# A nanobody against a bacterial MmcQ/YjbR family DNA-binding protein

The nanobody covers a largely helical surface of its target, a bacterial MmcQ/YjbR family DNA-binding protein. Methionine and leucine side chains lie there among serines, threonines, glutamines and acidic residues, and neighbouring loops complete the site.

Target sequence: MTPTVFRKLALSMPGAVEGAHGGHADFRAGTGGKVFASLGYPDDAWAVVKLAPEQQEMLVASAPDVFVPVKGTWGLRGNTQLRLATADTTTAKSALTMAWQGVTAKKEVPTPRKRGEGGARRA

Starting nanobody: EVQLLESGGGEVQPGGSLRLSCAASGFTFSDNIMSWYRQAPGKQREWVSTIWIDGITRYAESVKGRFTISRDNAKNTLYLQMSSLRAEDTAVYYCATMGGSRDFKLPPGGAYWGQGTLVTVKP

Predicted complex (target, then binder):
Amino acid sequence: MTPTVFRKLALSMPGAVEGAHGGHADFRAGTGGKVFASLGYPDDAWAVVKLAPEQQEMLVASAPDVFVPVKGTWGLRGNTQLRLATADTTTAKSALTMAWQGVTAKKEVPTPRKRGEGGARRA
Amino acid sequence: EVQLLESGGGEVQPGGSLRLSCAASGFTFSDNIMSWYRQAPGKQREWVSTIWIDGITRYAESVKGRFTISRDNAKNTLYLQMSSLRAEDTAVYYCATMGGSRDFKLPPGGAYWGQGTLVTVKP
Repeated sequence: MTPTVFRKLALSMPGAVEGAHGGHADFRAGTGGKVFASLGYPDDAWAVVKLAPEQQEMLVASAPDVFVPVKGTWGLRGNTQLRLATADTTTAKSALTMAWQGVTAKKEVPTPRKRGEGGARRA
Repeated sequence: EVQLLESGGGEVQPGGSLRLSCAASGFTFSDNIMSWYRQAPGKQREWVSTIWIDGITRYAESVKGRFTISRDNAKNTLYLQMSSLRAEDTAVYYCATMGGSRDFKLPPGGAYWGQGTLVTVKP
């Protein structure tokens, strides 16, 4: 897809607005809301979506031609590069929906995330 | 509340077949991306297969051609048909979901996991 198509998909999220930071377009969940996606990092071939770390793991595993973690601590937090050239509309919209939900959902008492071993207890 | 319940695990001989099932509840099943993961003793959890909302399927290279992911949206059930099983396929198998492009109803916190079902391929 093109940056223009990605921008349209990002702005299709409920209440989404476009801003900028560091010379890159960003997309926020409402005026004064949190950023859930951006364009142009590290260059114009890429977008970034802010995912939960487990969502990042699943998308990178199932679509490695599209999704790559951002390097360093940002990637460990779930910030994920999306390759525009290989992404289709369905894939990009799914990732944008997850990112939007992640910044708009109300937080509850944290649940264990790293417990894929049959529901193992917190360490 | 999101629930994922795997079944169909057991012991098989090398070259054998098993069909795993995952009964899903607490979300709109047809609007969500569904995955299978597995974890062998002493190893990290690894991705096996994903089925997308539009029915596109993806597989890890180690299982491609031997495993088939499918879903029955009327029964809210995810399946994994495993064939030509090998000792290296011995693991606890987990069903997982990470939300979809059309369903904003999933609770916050990203991905959800079942308790797992054990598959043992005898030496």

All structures and binding effects described here are computed, and none is measured. Residues are numbered sequentially along each chain, without an antibody numbering scheme.

At the start, the binder's CDR2 lies against target Leu59, Ser62, Thr90, Thr91 and Ser94, while CDR3 and the framework meet target Glu54 and Met58. Each mutant is compared with its parent, the best design so far.

## 1. M98Y and G109Y

Together, M98Y and G109Y in CDR3 are predicted to improve binding greatly. Binder Met98 rests against the target's Met58, Leu59 and Met98; the tyrosine keeps the Met58 contact and adds target Gln55, with a backbone hydrogen bond. Binder Gly109 has no steady partner, whereas Tyr109 reaches target Lys107, Glu108 and Arg122.

The pose shifts, bringing binder Ile33 onto target Met58 as binder Tyr37, Ala111 and Trp113 leave it. Either new ring may supply useful contact surface, and both are carried forward.

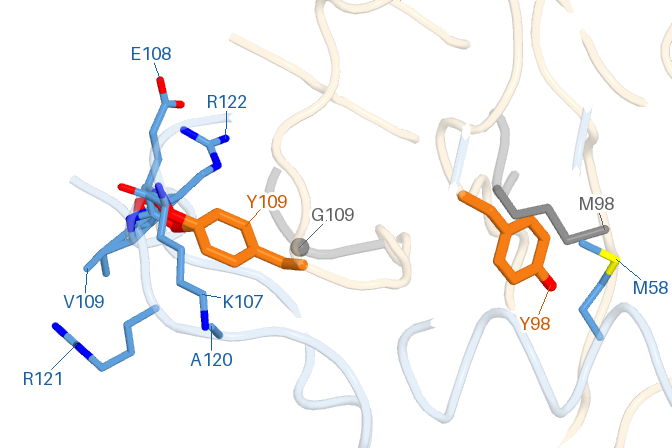
G109Y and M98Y near target Met58, Lys107, Glu108 and Arg122, with old side chains gray, new ones orange and target residues blue. Each close-up shows one of several predicted models, with close polar atoms joined by dashes; the text goes by what most predictions agree on, which may be fewer bonds.

## 2. Y109W

With Y109W, the modelled interaction gets much weaker. The tryptophan keeps target Lys107 but exchanges Glu108 and Arg122 for Val109. The binder moves, and its Pro108 gains a backbone hydrogen bond to target Gln55. The bulkier indole may fit these charged neighbours less well than a phenol does, and Tyr109 stays.

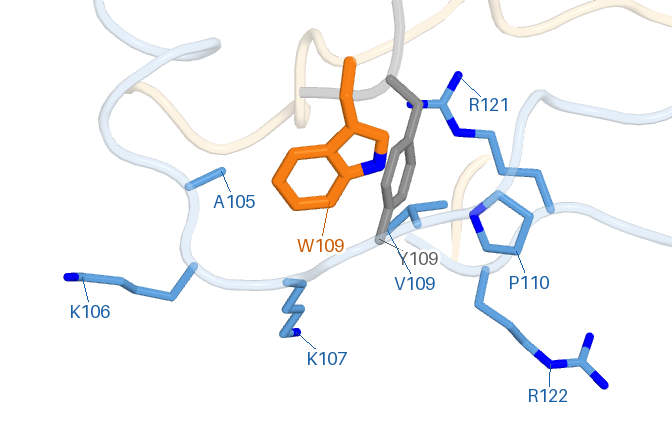
Y109W beside target Lys107, Val109 and Arg122.

## 3. R58F and S101D

The mutant carrying R58F and S101D underperforms badly in silico. In the parent, CDR2 Arg58 hydrogen-bonds to the backbone of target Ser62, and CDR3 Ser101 grazes target Thr97 and Gln101. The mutant cannot be placed reliably, so its contacts are unknown. Phenylalanine lacks arginine's hydrogen-bond donors and aspartate brings a charge to the interface; either could be responsible, and neither is kept.

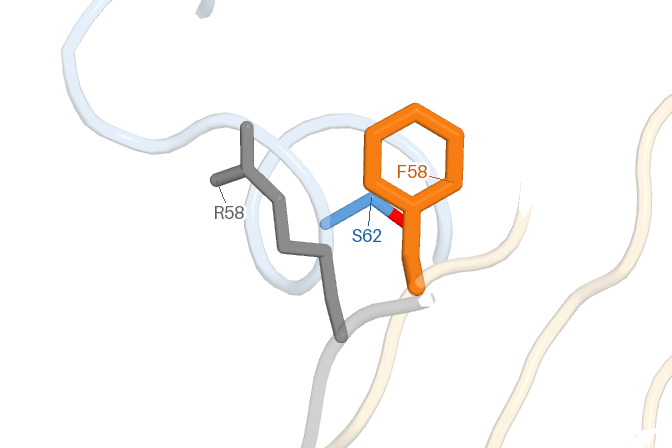
R58F with target Ser62.

## 4. T50I

T50I, in CDR2, is predicted to impair binding severely. Threonine and isoleucine both touch target Met58 and Ser62, so the contacts do not explain the loss. A small side chain with a hydroxyl may be the better neighbour for the target's serine. The parent retains Thr50.

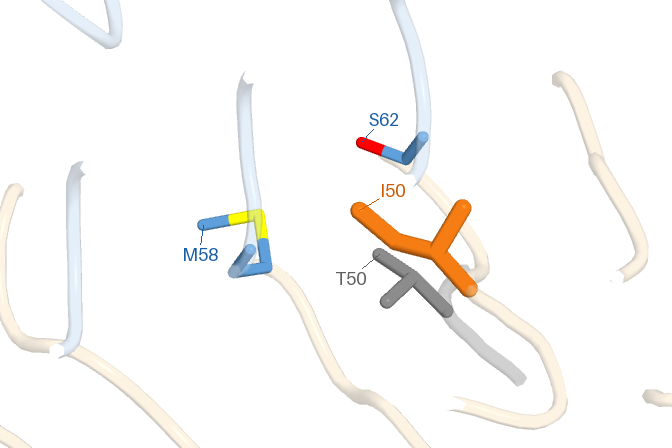
T50I next to target Met58 and Ser62.

## 5. W52Q and G100S

Combining W52Q with G100S makes the modelled interaction far weaker. The parent's Trp52 lies against target Leu59 and Thr91, and its Gly100 makes a backbone hydrogen bond to target Gln101. No dependable pose emerges for the mutant. Losing an aromatic face in CDR2 could matter, as could adding a side chain in CDR3, and both mutations are dropped.

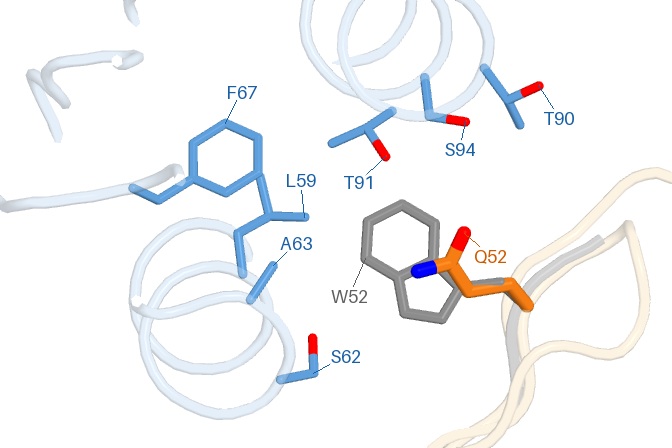
W52Q, with the mutant laid onto the parent's pose, among target Leu59, Ser62, Thr91 and Ser94.

## 6. G100F and Y112W

G100F and Y112W, both in CDR3, give a mutant that strongly underperforms in silico. Binder Phe100 preserves the backbone hydrogen bond to target Gln101 and adds contact with Thr97. Binder position 112 trades target Arg122 for Ala120, while binder Trp113 picks up target Ala123. These contacts offer no clear reason for the decline, although the loop may need glycine's flexibility. The parent stands.

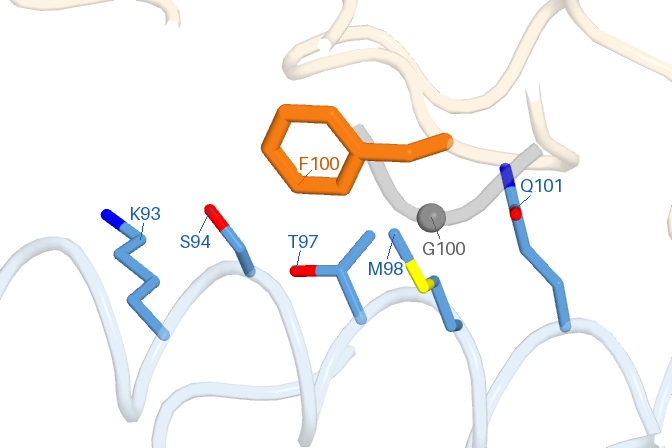
G100F near target Thr97, Met98 and Gln101.

## 7. L106P

L106P is predicted to improve binding. Leucine at this CDR3 position has no lasting contact, but proline settles against target Gln101 and Ala105. In the shifted pose, framework Tyr37 meets target Glu57, framework Arg45 forms a salt bridge with target Glu54, and binder Ser101 gains a backbone hydrogen bond to target Gln101. Binder Phe104 gives up target Thr97 and Trp100.

Proline restricts the backbone and may hold the loop in a shape that suits this helix. The mutant becomes the parent.

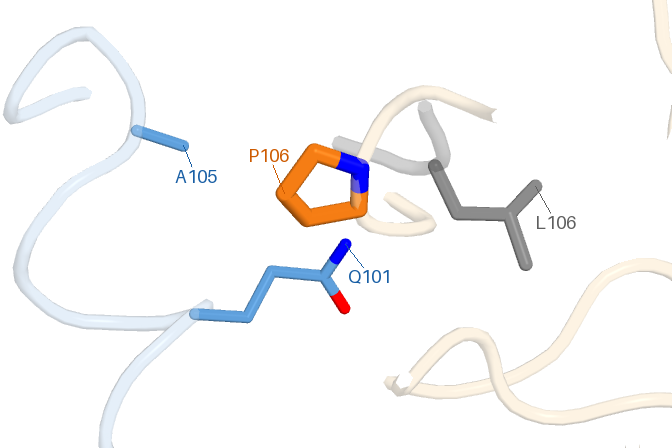
L106P beside target Gln101 and Ala105.

## 8. F104Y and G110Q

The modelled interaction weakens sharply with F104Y and G110Q. In the parent's CDR3, Phe104 makes a backbone hydrogen bond to target Gln101, and Gly110 skims target Ala52, Glu54 and Gln55. Neither replacement holds a steady contact. As the binder shifts, its Tyr37, Thr50 and Ser101 lose their links to target Glu57, Met58 and Gln101, respectively. Added bulk at either site may displace the loop, and neither mutation is retained.

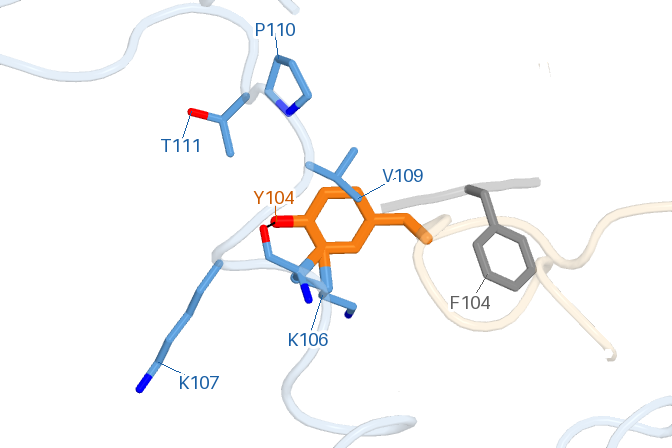
F104Y, with the parent laid onto the new pose, near target Lys106, Lys107 and Val109.

## 9. W52F and I56T

With W52F and I56T in CDR2, the mutant outperforms its parent in silico. Binder Phe52 keeps target Thr91 and exchanges Leu59 for Ser62, while position 56 has no steady contact before or after. Binder Thr50 leaves target Met58 and gains a hydrogen bond to Ser62, and binder Arg45 loses a salt bridge to target Glu57.

The smaller ring may let CDR2 sit better around the serine, though an indirect effect of Thr56 cannot be excluded. Both mutations are carried forward.

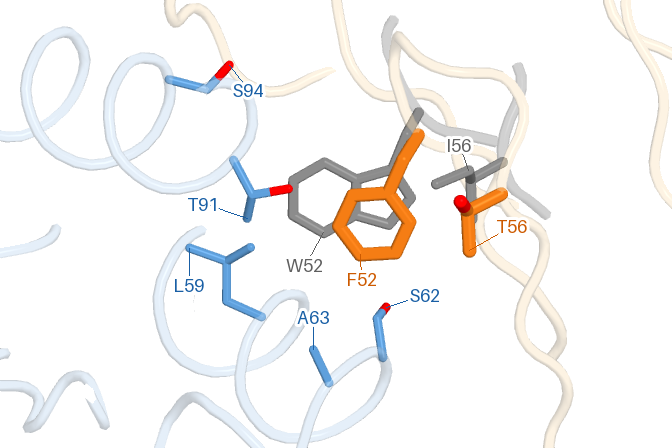
W52F and I56T with target Leu59, Ser62 and Thr91.

## 10. I33V and Y98M

Pairing I33V with Y98M is predicted to impair binding greatly. In CDR1, Val33 touches the target's Met98 where isoleucine touched its Met58. Methionine at binder position 98 keeps target Gln55 and Met58 but lacks the tyrosine's reach to target Glu54 and Met98.

The pose changes: binder Thr50 loses its hydrogen bond to target Ser62, and binder Phe52 leaves that serine. The tyrosine's broad face may help to set the binder's position, but valine could share the blame. The parent is unchanged.

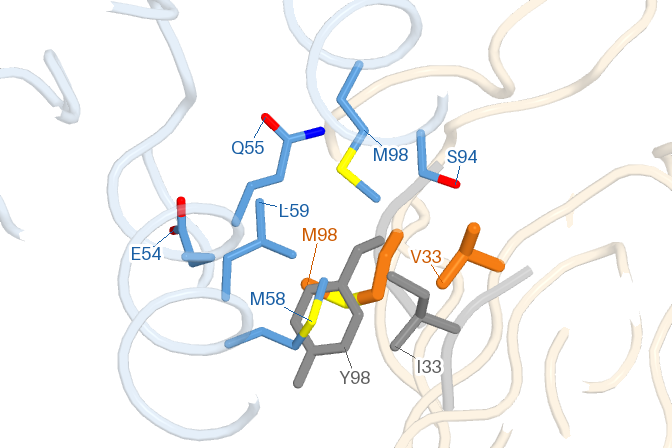
Y98M and I33V among target Glu54, Gln55, Met58 and Met98.

## 11. S35H and R102M

S35H and R102M leave the modelled interaction much weaker. In CDR1, His35 presses against target Met58, which serine only brushes. In CDR3, methionine loses Arg102's hydrogen bond to the backbone of target Ser12 and its contact with Pro14. The binder shifts, and its Ile33 comes away from target Met58. Crowding at Met58 and loss of a polar anchor are both plausible causes, and the pair is discarded.

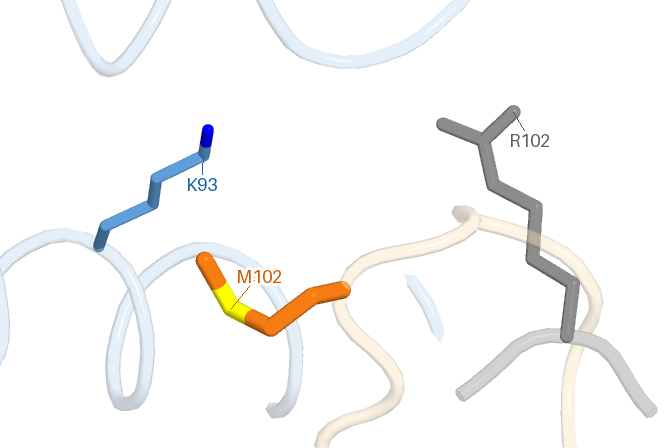
R102M, with the parent laid onto the new pose, near target Lys93.

## 12. P106L and G110R

The P106L and G110R mutant underperforms by a wide margin in silico. Leucine loses the proline's contact with target Gln101, and binder Arg110 only grazes target Glu54, despite their opposite charges. In the altered pose, binder Asp54 hydrogen-bonds to target Thr90, but framework Tyr37 and Arg45 lose target Glu57 and Glu54. Those framework contacts arrived with proline, so its removal probably contributes, although arginine may too. Pro106 and Gly110 remain.

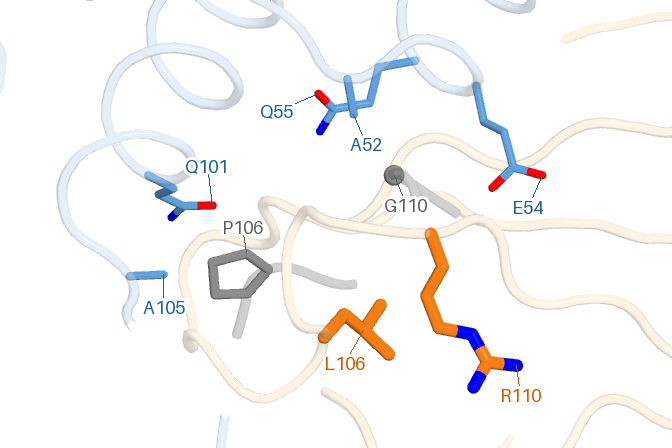
G110R and P106L with target Glu54, Gln55, Gln101 and Ala105.

## 13. I33M

I33M is predicted to impair binding substantially. Methionine keeps the isoleucine's contact with target Met58 and extends to the target's Leu59 and Met98. The pose shifts, however, and binder Tyr37, Arg45 and Tyr98 lose target Glu57, Glu54 and Met98, respectively, while binder Phe104 gains target Met13, Pro14 and Thr97. The longer side chain seems to win local contact at the expense of the wider fit. Ile33 stays.

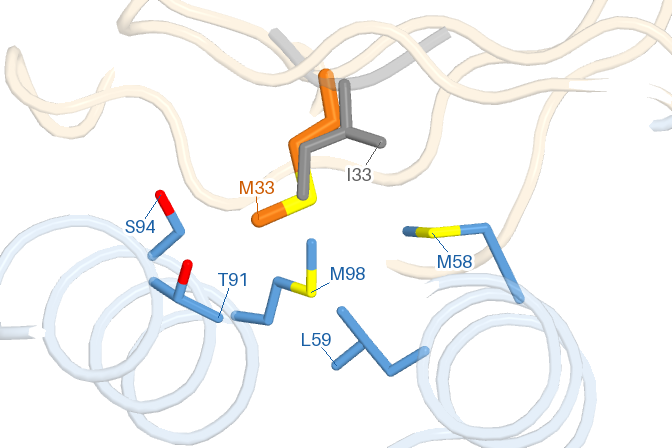
I33M against target Met58, Leu59 and Met98.

## 14. Y112W

Y112W alone leaves predicted binding about the same. Neither ring makes steady contact with the target, which may explain the tolerance, and a new salt bridge between binder Lys105 and target Glu108 brings no clear benefit. This points toward G100F as the liability in mutant 6, though that mutant has a different parent. Tyr112 is retained.

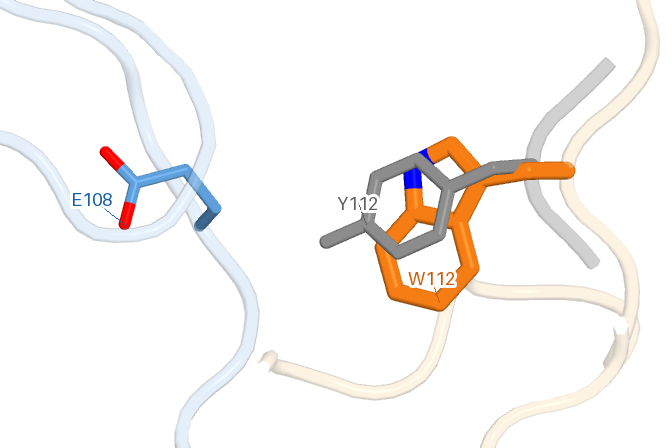
Y112W with target Glu108.

## 15. Y98D and Y112W

When Y98D accompanies Y112W, the modelled interaction gets far weaker. The parent's Tyr98 spans target Glu54, Gln55, Met58 and Met98, whereas the mutant has no trustworthy pose. Since Y112W alone is neutral in this parent, aspartate is the likely cause. It removes the ring and would place a negative charge near methionines and a glutamate. Neither mutation is kept.

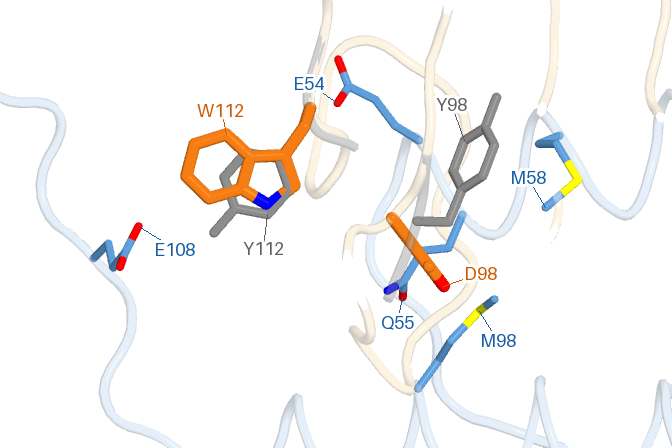
Y98D and Y112W, with the mutant laid onto the parent's pose, near target Glu54, Gln55, Met58 and Met98.

## The resulting design

Mutant 9 is the best overall and far outperforms the starting nanobody in silico. It carries W52F, I56T, M98Y, L106P and G109Y, and its interface is predicted with confidence.

Final sequence: EVQLLESGGGEVQPGGSLRLSCAASGFTFSDNIMSWYRQAPGKQREWVSTIFIDGTTRYAESVKGRFTISRDNAKNTLYLQMSSLRAEDTAVYYCATYGGSRDFKPPPYGAYWGQGTLVTVKP

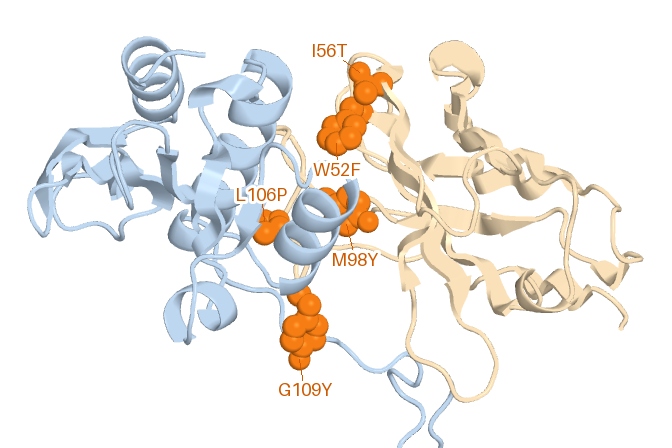
The whole final complex, with the target pale blue, the binder pale orange and side chains that differ from the start as orange spheres.

## What this target wants from a binder

Around target Met58, the predictions favor a broad aromatic side chain, tyrosine, at binder position 98, with isoleucine at 33. Around target Ser62, they favor a small hydroxyl-bearing residue at binder position 50, a compact aromatic at 52 and arginine at 58, which also pairs with target Asp65. The preferences at 52, 58 and 98 rest on double mutants.

In CDR3, the predictions favor proline at 106 and tyrosine over tryptophan at 109. Loop shape appears important, since binder Gly100, Ser101 and Phe104 make backbone hydrogen bonds to target Gln101, while binder Arg102 reaches target Ser12. Target Glu54 is held in the final pose by binder Arg45, Tyr109, Ala111 and Trp113.

The predictions disfavor aspartate at binder position 98, isoleucine at 50 and methionine at 33. Less certainly, they disfavor replacing the glycines at 100 and 110. Extra hydrophobic contact is not expected to help when it pulls the framework away from target Glu54 and Glu57.